# Antibody Fv against a betaproteobacterial HNH domain

## The starting design

The target is an HNH domain-containing protein from Betaproteobacteria, possibly a single domain of it. The binder is an antibody Fv.

Target sequence: MTTSLSRLRSVAFTRQSGRCFYCNVPMWQRDPAELIKKHKITVGQAKRLQCTGEHLQARCAGGATLQTNIVAACLYCNGTRHKSKRPLSPDKYKERIRRLMNAQRWHERWVFKHGLFK

Starting design: VH: QVQLQESGAELMKPGASVKLSCKTSGYTFTNVYIEWLKQRPGHGLEWVGEILLVVGSTKYNEKFKGRATFTADTSSNMAYMQLSSLTTEDSAIYYCARSSMSSYNAMDYWGQGTSVTVSS VL: DIVMTQSPSSLSVSAGEKVTLSCKSSQSLLNIYININLLAWYQQKPGQAPKLLIYGASTRASGVPDRFTGSGSGTDFTLTISSVQAEDLAVYYCQNTYRLPFTFGAGTKLELK

Predicted complex (target, then binder):
Amino acid sequence: MTTSLSRLRSVAFTRQSGRCFYCNVPMWQRDPAELIKKHKITVGQAKRLQCTGEHLQARCAGGATLQTNIVAACLYCNGTRHKSKRPLSPDKYKERIRRLMNAQRWHERWVFKHGLFK
Amino acid sequence: QVQLQESGAELMKPGASVKLSCKTSGYTFTNVYIEWLKQRPGHGLEWVGEILLVVGSTKYNEKFKGRATFTADTSSNMAYMQLSSLTTEDSAIYYCARSSMSSYNAMDYWGQGTSVTVSS
Amino acid sequence: DIVMTQSPSSLSVSAGEKVTLSCKSSQSLLNIYININLLAWYQQKPGQAPKLLIYGASTRASGVPDRFTGSGSGTDFTLTISSVQAEDLAVYYCQNTYRLPFTFGAGTKLELK
Repeated sequence: MTTSLSRLRSVAFTRQSGRCFYCNVPMWQRDPAELIKKHKITVGQAKRLQCTGEHLQARCAGGATLQTNIVAACLYCNGTRHKSKRPLSPDKYKERIRRLMNAQRWHERWVFKHGLFK
Repeated sequence: QVQLQESGAELMKPGASVKLSCKTSGYTFTNVYIEWLKQRPGHGLEWVGEILLVVGSTKYNEKFKGRATFTADTSSNMAYMQLSSLTTEDSAIYYCARSSMSSYNAMDYWGQGTSVTVSS
Repeated sequence: DIVMTQSPSSLSVSAGEKVTLSCKSSQSLLNIYININLLAWYQQKPGQAPKLLIYGASTRASGVPDRFTGSGSGTDFTLTISSVQAEDLAVYYCQNTYRLPFTFGAGTKLELK
């Protein structure tokens, strides 16, 4: 069960070329060292970009959940979504993040300054 | 049982646009990817791109960038591909297929294909 | 982009023979985090859509006869049909399922004598 979800997260990670589903910032799975060196960020900053698995639930008419899929999302995007008592649906959440990232918001200034988002 | 049903054959003129549809049914969930593929004799299978139904997130093969547009209507389990500025090289069979993480991104269900013919 | 190269381009065999089809990728398809090669094989019979045979390089899809075996690792992959039958007349494609863009080999056409 847990191993299966971890495997799906890693499949999603490589499918996405190591970039977050929501914000498109590069992530790391086991060792942030290469990300830290490449982008000149701190260990604390890299922790925010750790790869996590995000379940996407679809609802049909009547509210039933049929099947979930796993996408790879950074710790910040995943954690922020789960702090809300009434989180946005995945499509609206991604739309909001994309809009904010294009305006150089959502993440702190160092994400944009160090070239982690294009 | 999962099924993907594609729209019927299209006869088109150069410069026109075509919109193909793919209806999913059975145990197909909106939380899967719908992949679009092109097949011409002598050119094998070519990935056009994909859409993640639940979110509407799209990715395109760079070769089709700016000409292909994917949309979806999750309430009706429909996915669409619009291909603009058609040329005779767009004459092909176009497939929609489902992919999922449980098959490690493999395309486990395919539509029957839609023939598009572009001629003057 | 990951380039997929299949050989031979065509093959003519008698029923009951063992066949081996080759697929090579321009870079490794091994996901080192889960130790799985993200490679698929498809069968396309004349006039039909492709059908998934093998995923994860070696896992048979549901309903696929056990005469079909996928093997290989990294950049070198093989589809083996242990005893070819008449219904196996088709073109066989391998596909990168490791990362976008998904890319296919040019196919191997299997003909029966």

All structures and effects here are unverified predictions from a structural model, not measurements. Binder residues carry H: (heavy) or L: (light), target residues have no prefix, and numbering runs sequentially along each chain.

CDR-L1, CDR-L3 and CDR-H3 lie along the target's helix from R7 to R15. R15 forms salt bridges with H:E35 and H:E50 and is flanked by H:Y33, H:N105 and L:F102. CDR-H1 and CDR-H2 meet the strands around L56 and N69, with CDR-H2 also reaching F21, P90 and K94.

Each design is made from, and compared with, the reference: the best design so far.

## CDR-L1 beside S10

The binder is first altered by L:Y33D. The tyrosine packs against Q29 and R30, and its backbone hydrogen-bonds to R30. The predicted grip on the target is greatly tightened. The aspartate forms salt bridges with R9 and R30 and a hydrogen bond with S10, while H:M101 loses touch with R15. A negative charge probably suits this arginine-rich patch better than a neutral ring. This design becomes the reference.

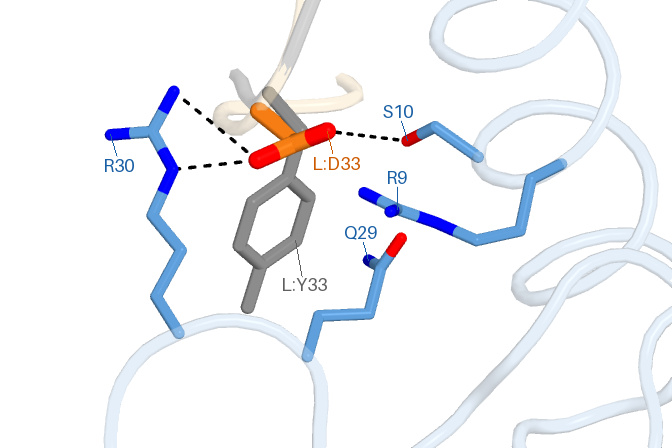
L:Y33D beside R9, S10, Q29 and R30, with the old side chain in gray, the new one in orange and target residues in blue. These views use one predicted model apiece and draw its polar contacts as dashes; a bond that most other predictions lack is treated as absent in the text.

L:N31L replaces an asparagine that hydrogen-bonds to both the side chain and the backbone of S10. With it introduced, predicted affinity falls. Leucine rests on S10, V11 and T14, but its side chain cannot hydrogen-bond, and the L:Y98 backbone bond to T14 also disappears. Nonpolar contact seems a poor substitute here.

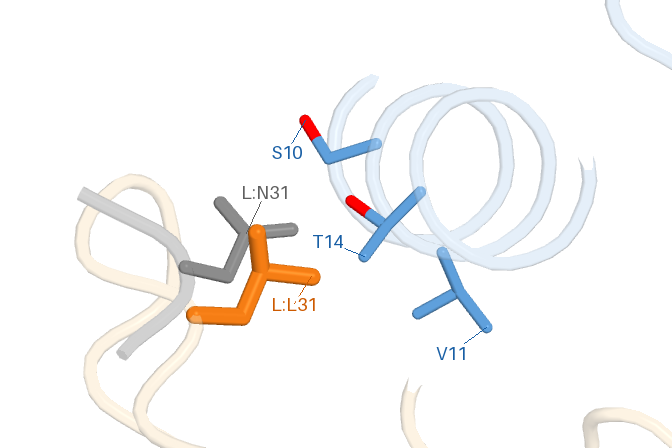
L:N31L with target residues S10, V11 and T14.

L:N31H puts a polar ring in place of the same asparagine. From what the model says, this likely diminishes binding sharply. Histidine keeps the bond to the S10 backbone and adds one to T14, but misses the S10 side chain, and H:Y104 loses its bond to R7. Polarity alone appears insufficient, so asparagine's size and geometry may matter. It stays in the reference.

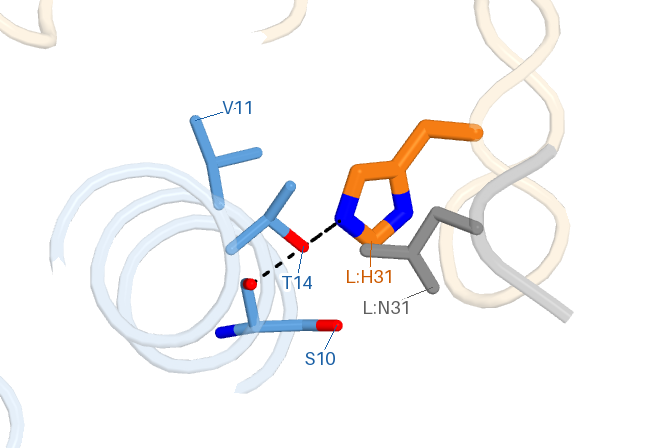
L:N31H with target residues S10, V11 and T14.

## CDR-H2 over the L56 strand

H:V54A shortens a valine that lies against L56, Q57 and Q67 in the reference. Following this change, predicted binding is reduced. Alanine only grazes Q57, A58 and N69.

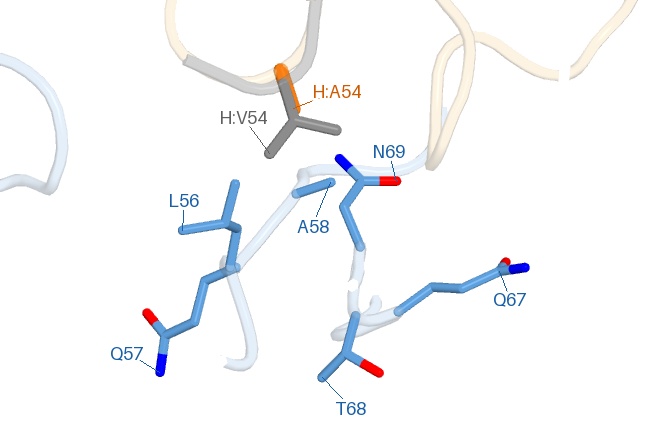
H:V54A near target residues L56, Q57, A58, Q67, T68 and N69.

H:V54G removes that valine's side chain altogether. Introducing it keeps predicted affinity about level, although glycine makes no lasting contact with the target. Lost packing therefore cannot by itself explain the alanine result, and the contacts do not account for the difference. The reference keeps valine.

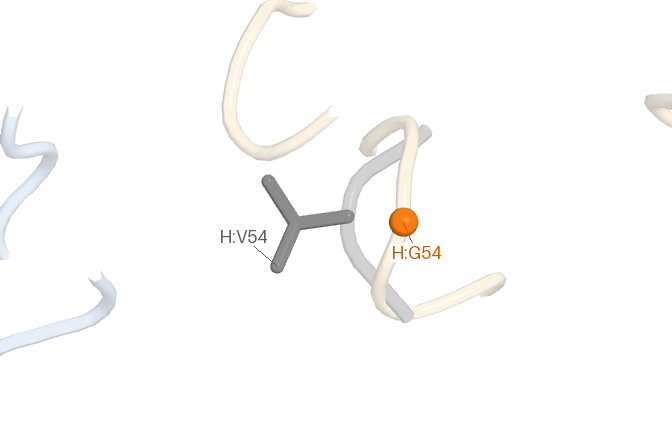
H:V54G, with the old binder laid onto the new pose and no target residue close enough to draw.

## Around R15

L:L100F enlarges a CDR-L3 leucine that touches R15 and shares a backbone-to-backbone hydrogen bond with it. Per the model, this probably impairs recognition of the target severely. Phenylalanine still touches R15, but the backbone bond is gone, the binder shifts, and L:N31 releases the S10 backbone. The ring may be too bulky for the original pose. Leucine is retained.

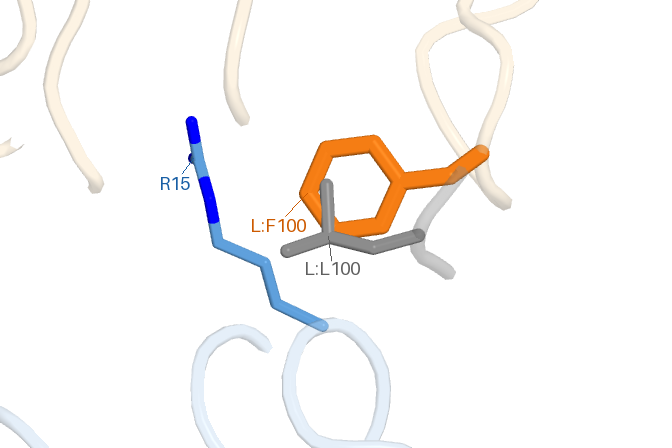
L:L100F beside target residue R15.

Next the binder is altered by H:E50A, at a CDR-H2 glutamate that forms a salt bridge with R15. Its modelled grip stays much as it was. Alanine hardly reaches R15, but H:E35 may supply enough countercharge alone. The change is not carried forward.

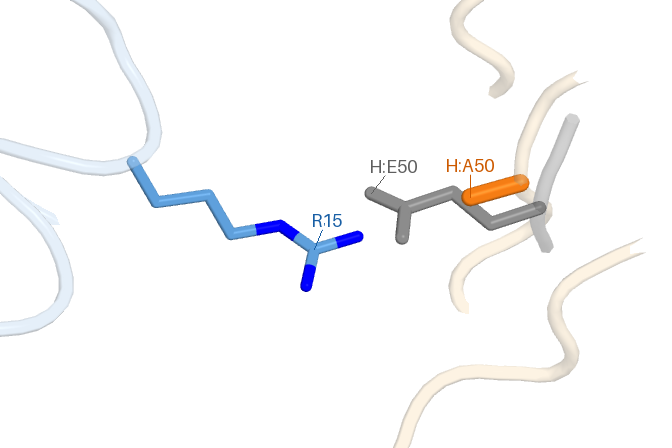
H:E50A beside target residue R15.

H:N105G removes a CDR-H3 side chain that hydrogen-bonds to R15 and packs against it. With glycine introduced, computed affinity falls steeply. The position no longer holds the target, L:D33 loses its packing on S10 and R30, and L:Y98 loses its bond to T14. Asparagine may both position R15 and steady the loop, which glycine would make more flexible. The reference is unchanged.

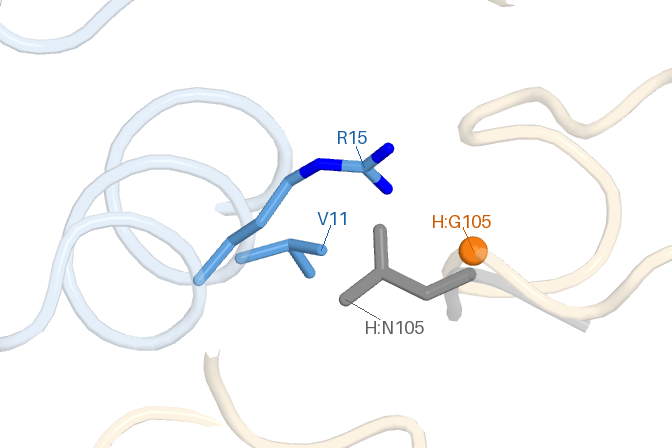
H:N105G near target residues V11 and R15.

## CDR-H1 at N69 and CDR-L3 at R15

H:V32S changes a CDR-H1 valine whose backbone hydrogen-bonds to N69. The model says this likely enhances binding. Serine makes the same backbone bond, so the contacts do not explain the gain. A small polar side chain may help the loop settle against the target's strand. This design, with L:Y33D + H:V32S, becomes the reference.

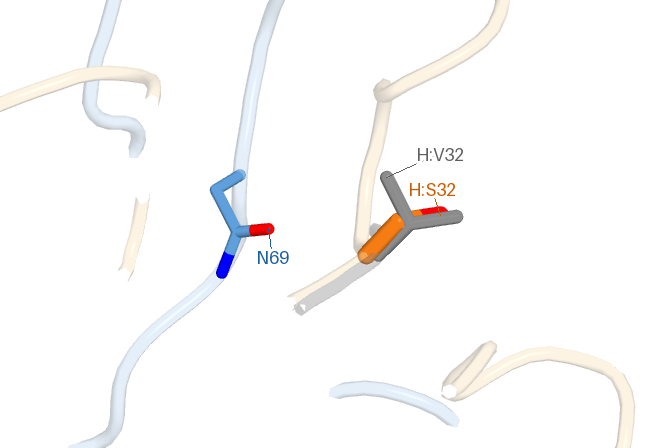
H:V32S beside target residue N69.

L:F102A removes a ring that lies against R15. Following the change, modelled binding is reduced. Alanine makes no stable contact, and across the interface H:N31 and H:S32 lose hydrogen bonds to T68, N69 and I70. The ring probably supports the arginine and may help orient the whole Fv, so it remains.

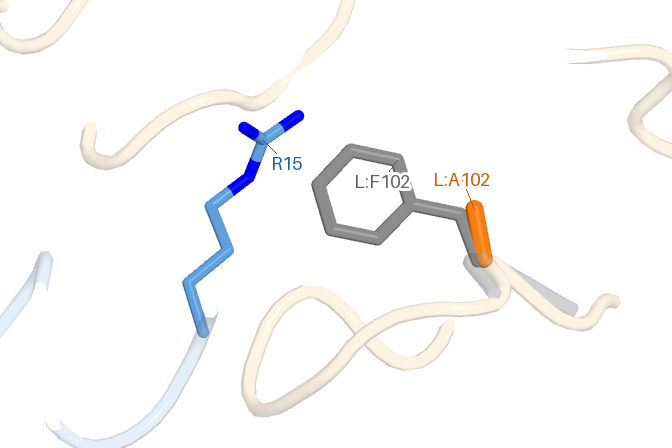
L:F102A beside target residue R15.

## The heavy chain near P90 and Q67

H:V55D puts a charge in place of a CDR-H2 valine nestled against L56 and P90. Introducing it lowers predicted affinity greatly. Aspartate forms a salt bridge with K94, but the pose shifts and CDR-H1 loses bonds to T68, N69 and I70. A carboxylate probably suits this nonpolar patch poorly, especially as it now touches the like-charged D91. The change is dropped.

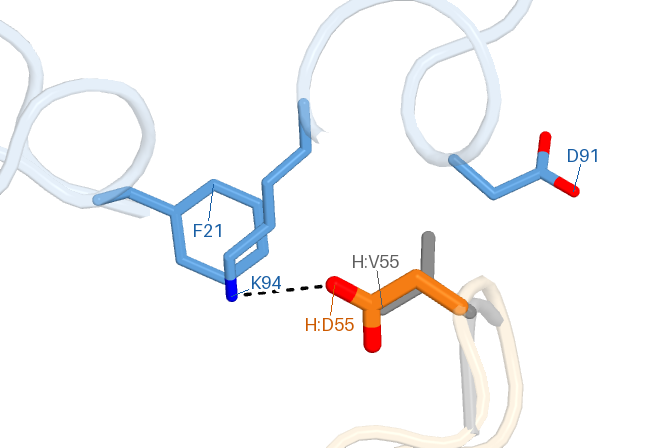
H:V55D with F21, D91 and K94, the old binder laid onto the new pose.

H:T28S trims a CDR-H1 threonine that only brushes Q67. Per the model, this probably leaves recognition intact. Serine brushes Q67 just as lightly, suggesting that the methyl group contributes little. The reference keeps threonine.

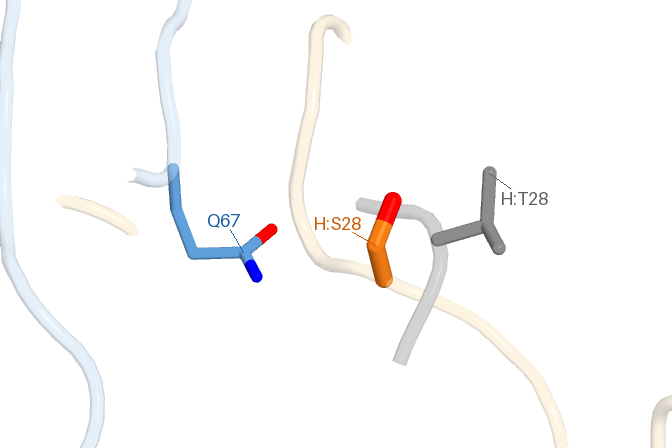
H:T28S near target residue Q67.

The binder is then altered by H:V55I, lengthening the valine that rests on L56 and P90. Its predicted grip is essentially unchanged. Isoleucine keeps those contacts and also reaches F21. The patch seems to accept a slightly larger aliphatic side chain without rewarding it, and valine stays.

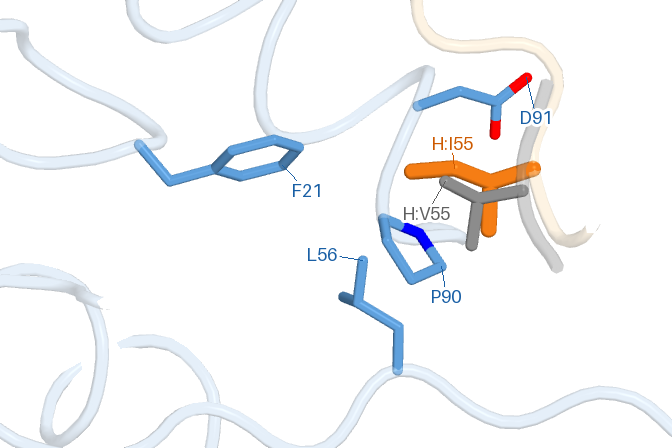
H:V55I with target residues F21, L56, P90 and D91.

## Along the helix and the L56–P90 patch

L:Y98M replaces a CDR-L3 tyrosine that packs against T14 and hydrogen-bonds through its backbone to T14 and R15. With methionine introduced, computed affinity holds steady. All these contacts persist, probably because the bonds need only the main chain and either side chain can cover T14. The change is not kept.

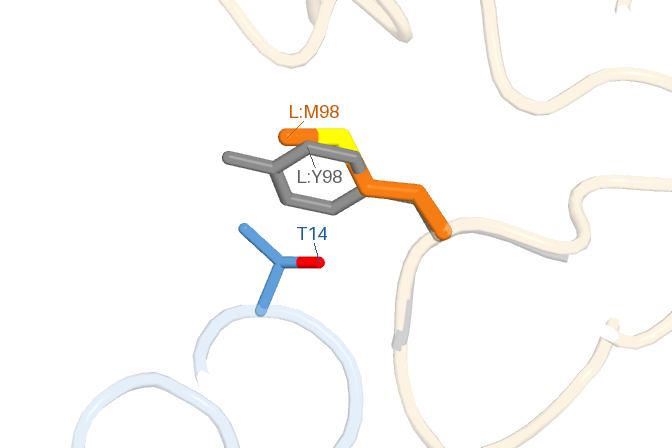
L:Y98M beside target residue T14.

H:V55F swaps the valine on L56 and P90 for an aromatic residue. From what the model says, this likely diminishes binding. The ring additionally touches F21, Y22 and V71, but CDR-H1 loses bonds to T68, N69 and I70 while forming others to R59 and Q67. The bulk may push that loop out of place at a cost greater than the added packing repays. Valine remains.

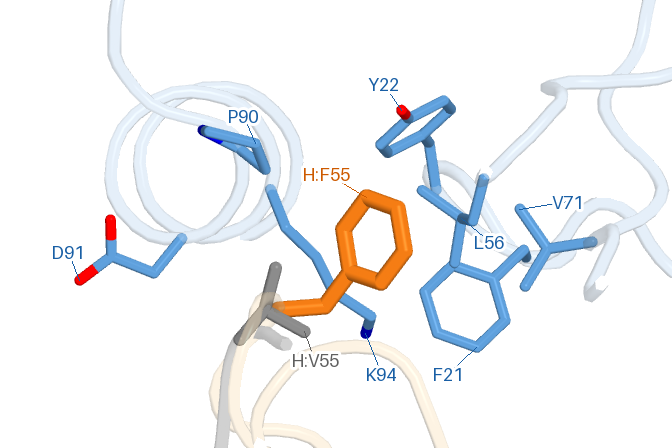
H:V55F with F21, Y22, L56, V71, P90, D91 and K94, the old binder laid onto the new pose.

H:S99G removes the side chain of a CDR-H3 serine that scarcely touches R15. Following it, predicted binding is practically unaltered. Glycine makes no persistent contact, but there was probably little to lose. The reference stands.

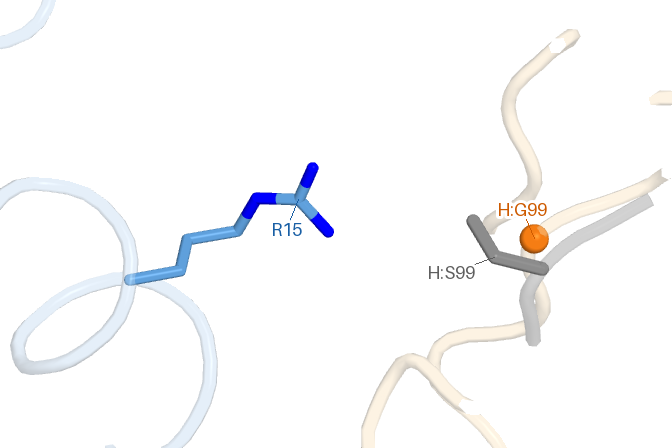
H:S99G near target residue R15.

L:I36T makes a CDR-L1 isoleucine at the fringe of R7 smaller and more polar. Introducing it keeps modelled affinity about the same. Threonine is equally distant from R7, so this position seems peripheral. Some contacts change elsewhere, mainly in CDR-H1, without evident effect, and the change is not adopted.

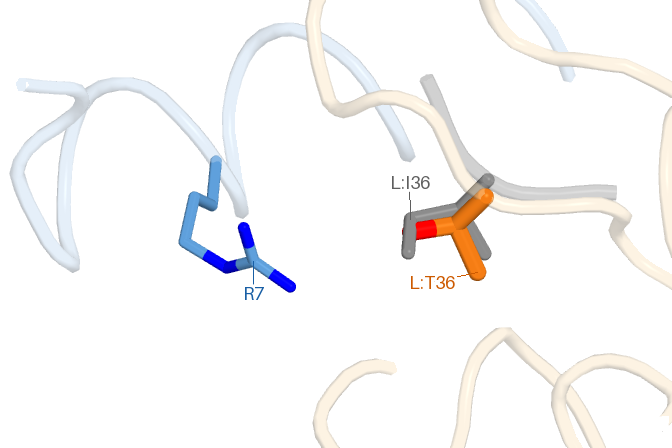
L:I36T near target residue R7.

## The resulting complex

The best design overall is L:Y33D + H:V32S. It is predicted to bind far better than the starting design, and the model is confident in its interface.

Final design: VH: QVQLQESGAELMKPGASVKLSCKTSGYTFTNSYIEWLKQRPGHGLEWVGEILLVVGSTKYNEKFKGRATFTADTSSNMAYMQLSSLTTEDSAIYYCARSSMSSYNAMDYWGQGTSVTVSS VL: DIVMTQSPSSLSVSAGEKVTLSCKSSQSLLNIDININLLAWYQQKPGQAPKLLIYGASTRASGVPDRFTGSGSGTDFTLTISSVQAEDLAVYYCQNTYRLPFTFGAGTKLELK

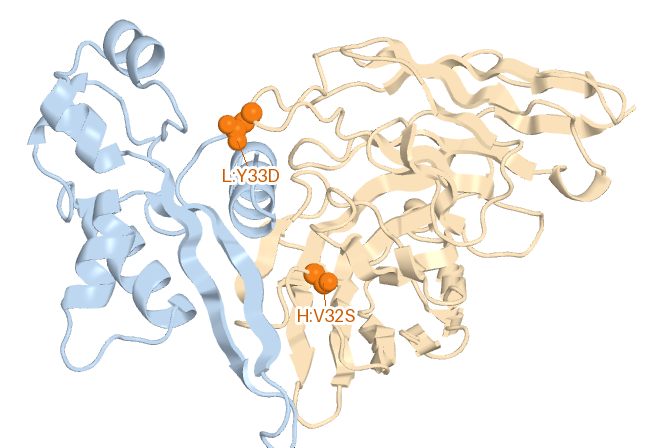
The final complex, with the target in pale blue, the binder in pale orange and the side chains changed by L:Y33D + H:V32S as orange spheres.

## What the target wants from a binder

The predictions favor an acidic residue at L:33, facing R9, S10 and R30, and asparagine at L:31 to hydrogen-bond with S10. Around R15 they favor asparagine at H:105, a ring at L:102 and leucine at L:100 with its backbone bond intact. The H:E50 salt bridge appears dispensable with H:E35 present.

On the strand side, they favor serine over valine at H:32, CDR-H1 hydrogen-bonded to T68, N69 and I70, and valine or isoleucine at H:55. H:54 accepts valine or glycine but fares worse with alanine. H:28, H:99, L:36 and L:98 tolerate the changes tried.

The predictions argue against an acid or a ring at H:55, a ring at L:100, leucine or histidine at L:31, and stripping the side chains of H:N105 or L:F102. Added contacts tend not to pay off when they come at the expense of existing hydrogen bonds.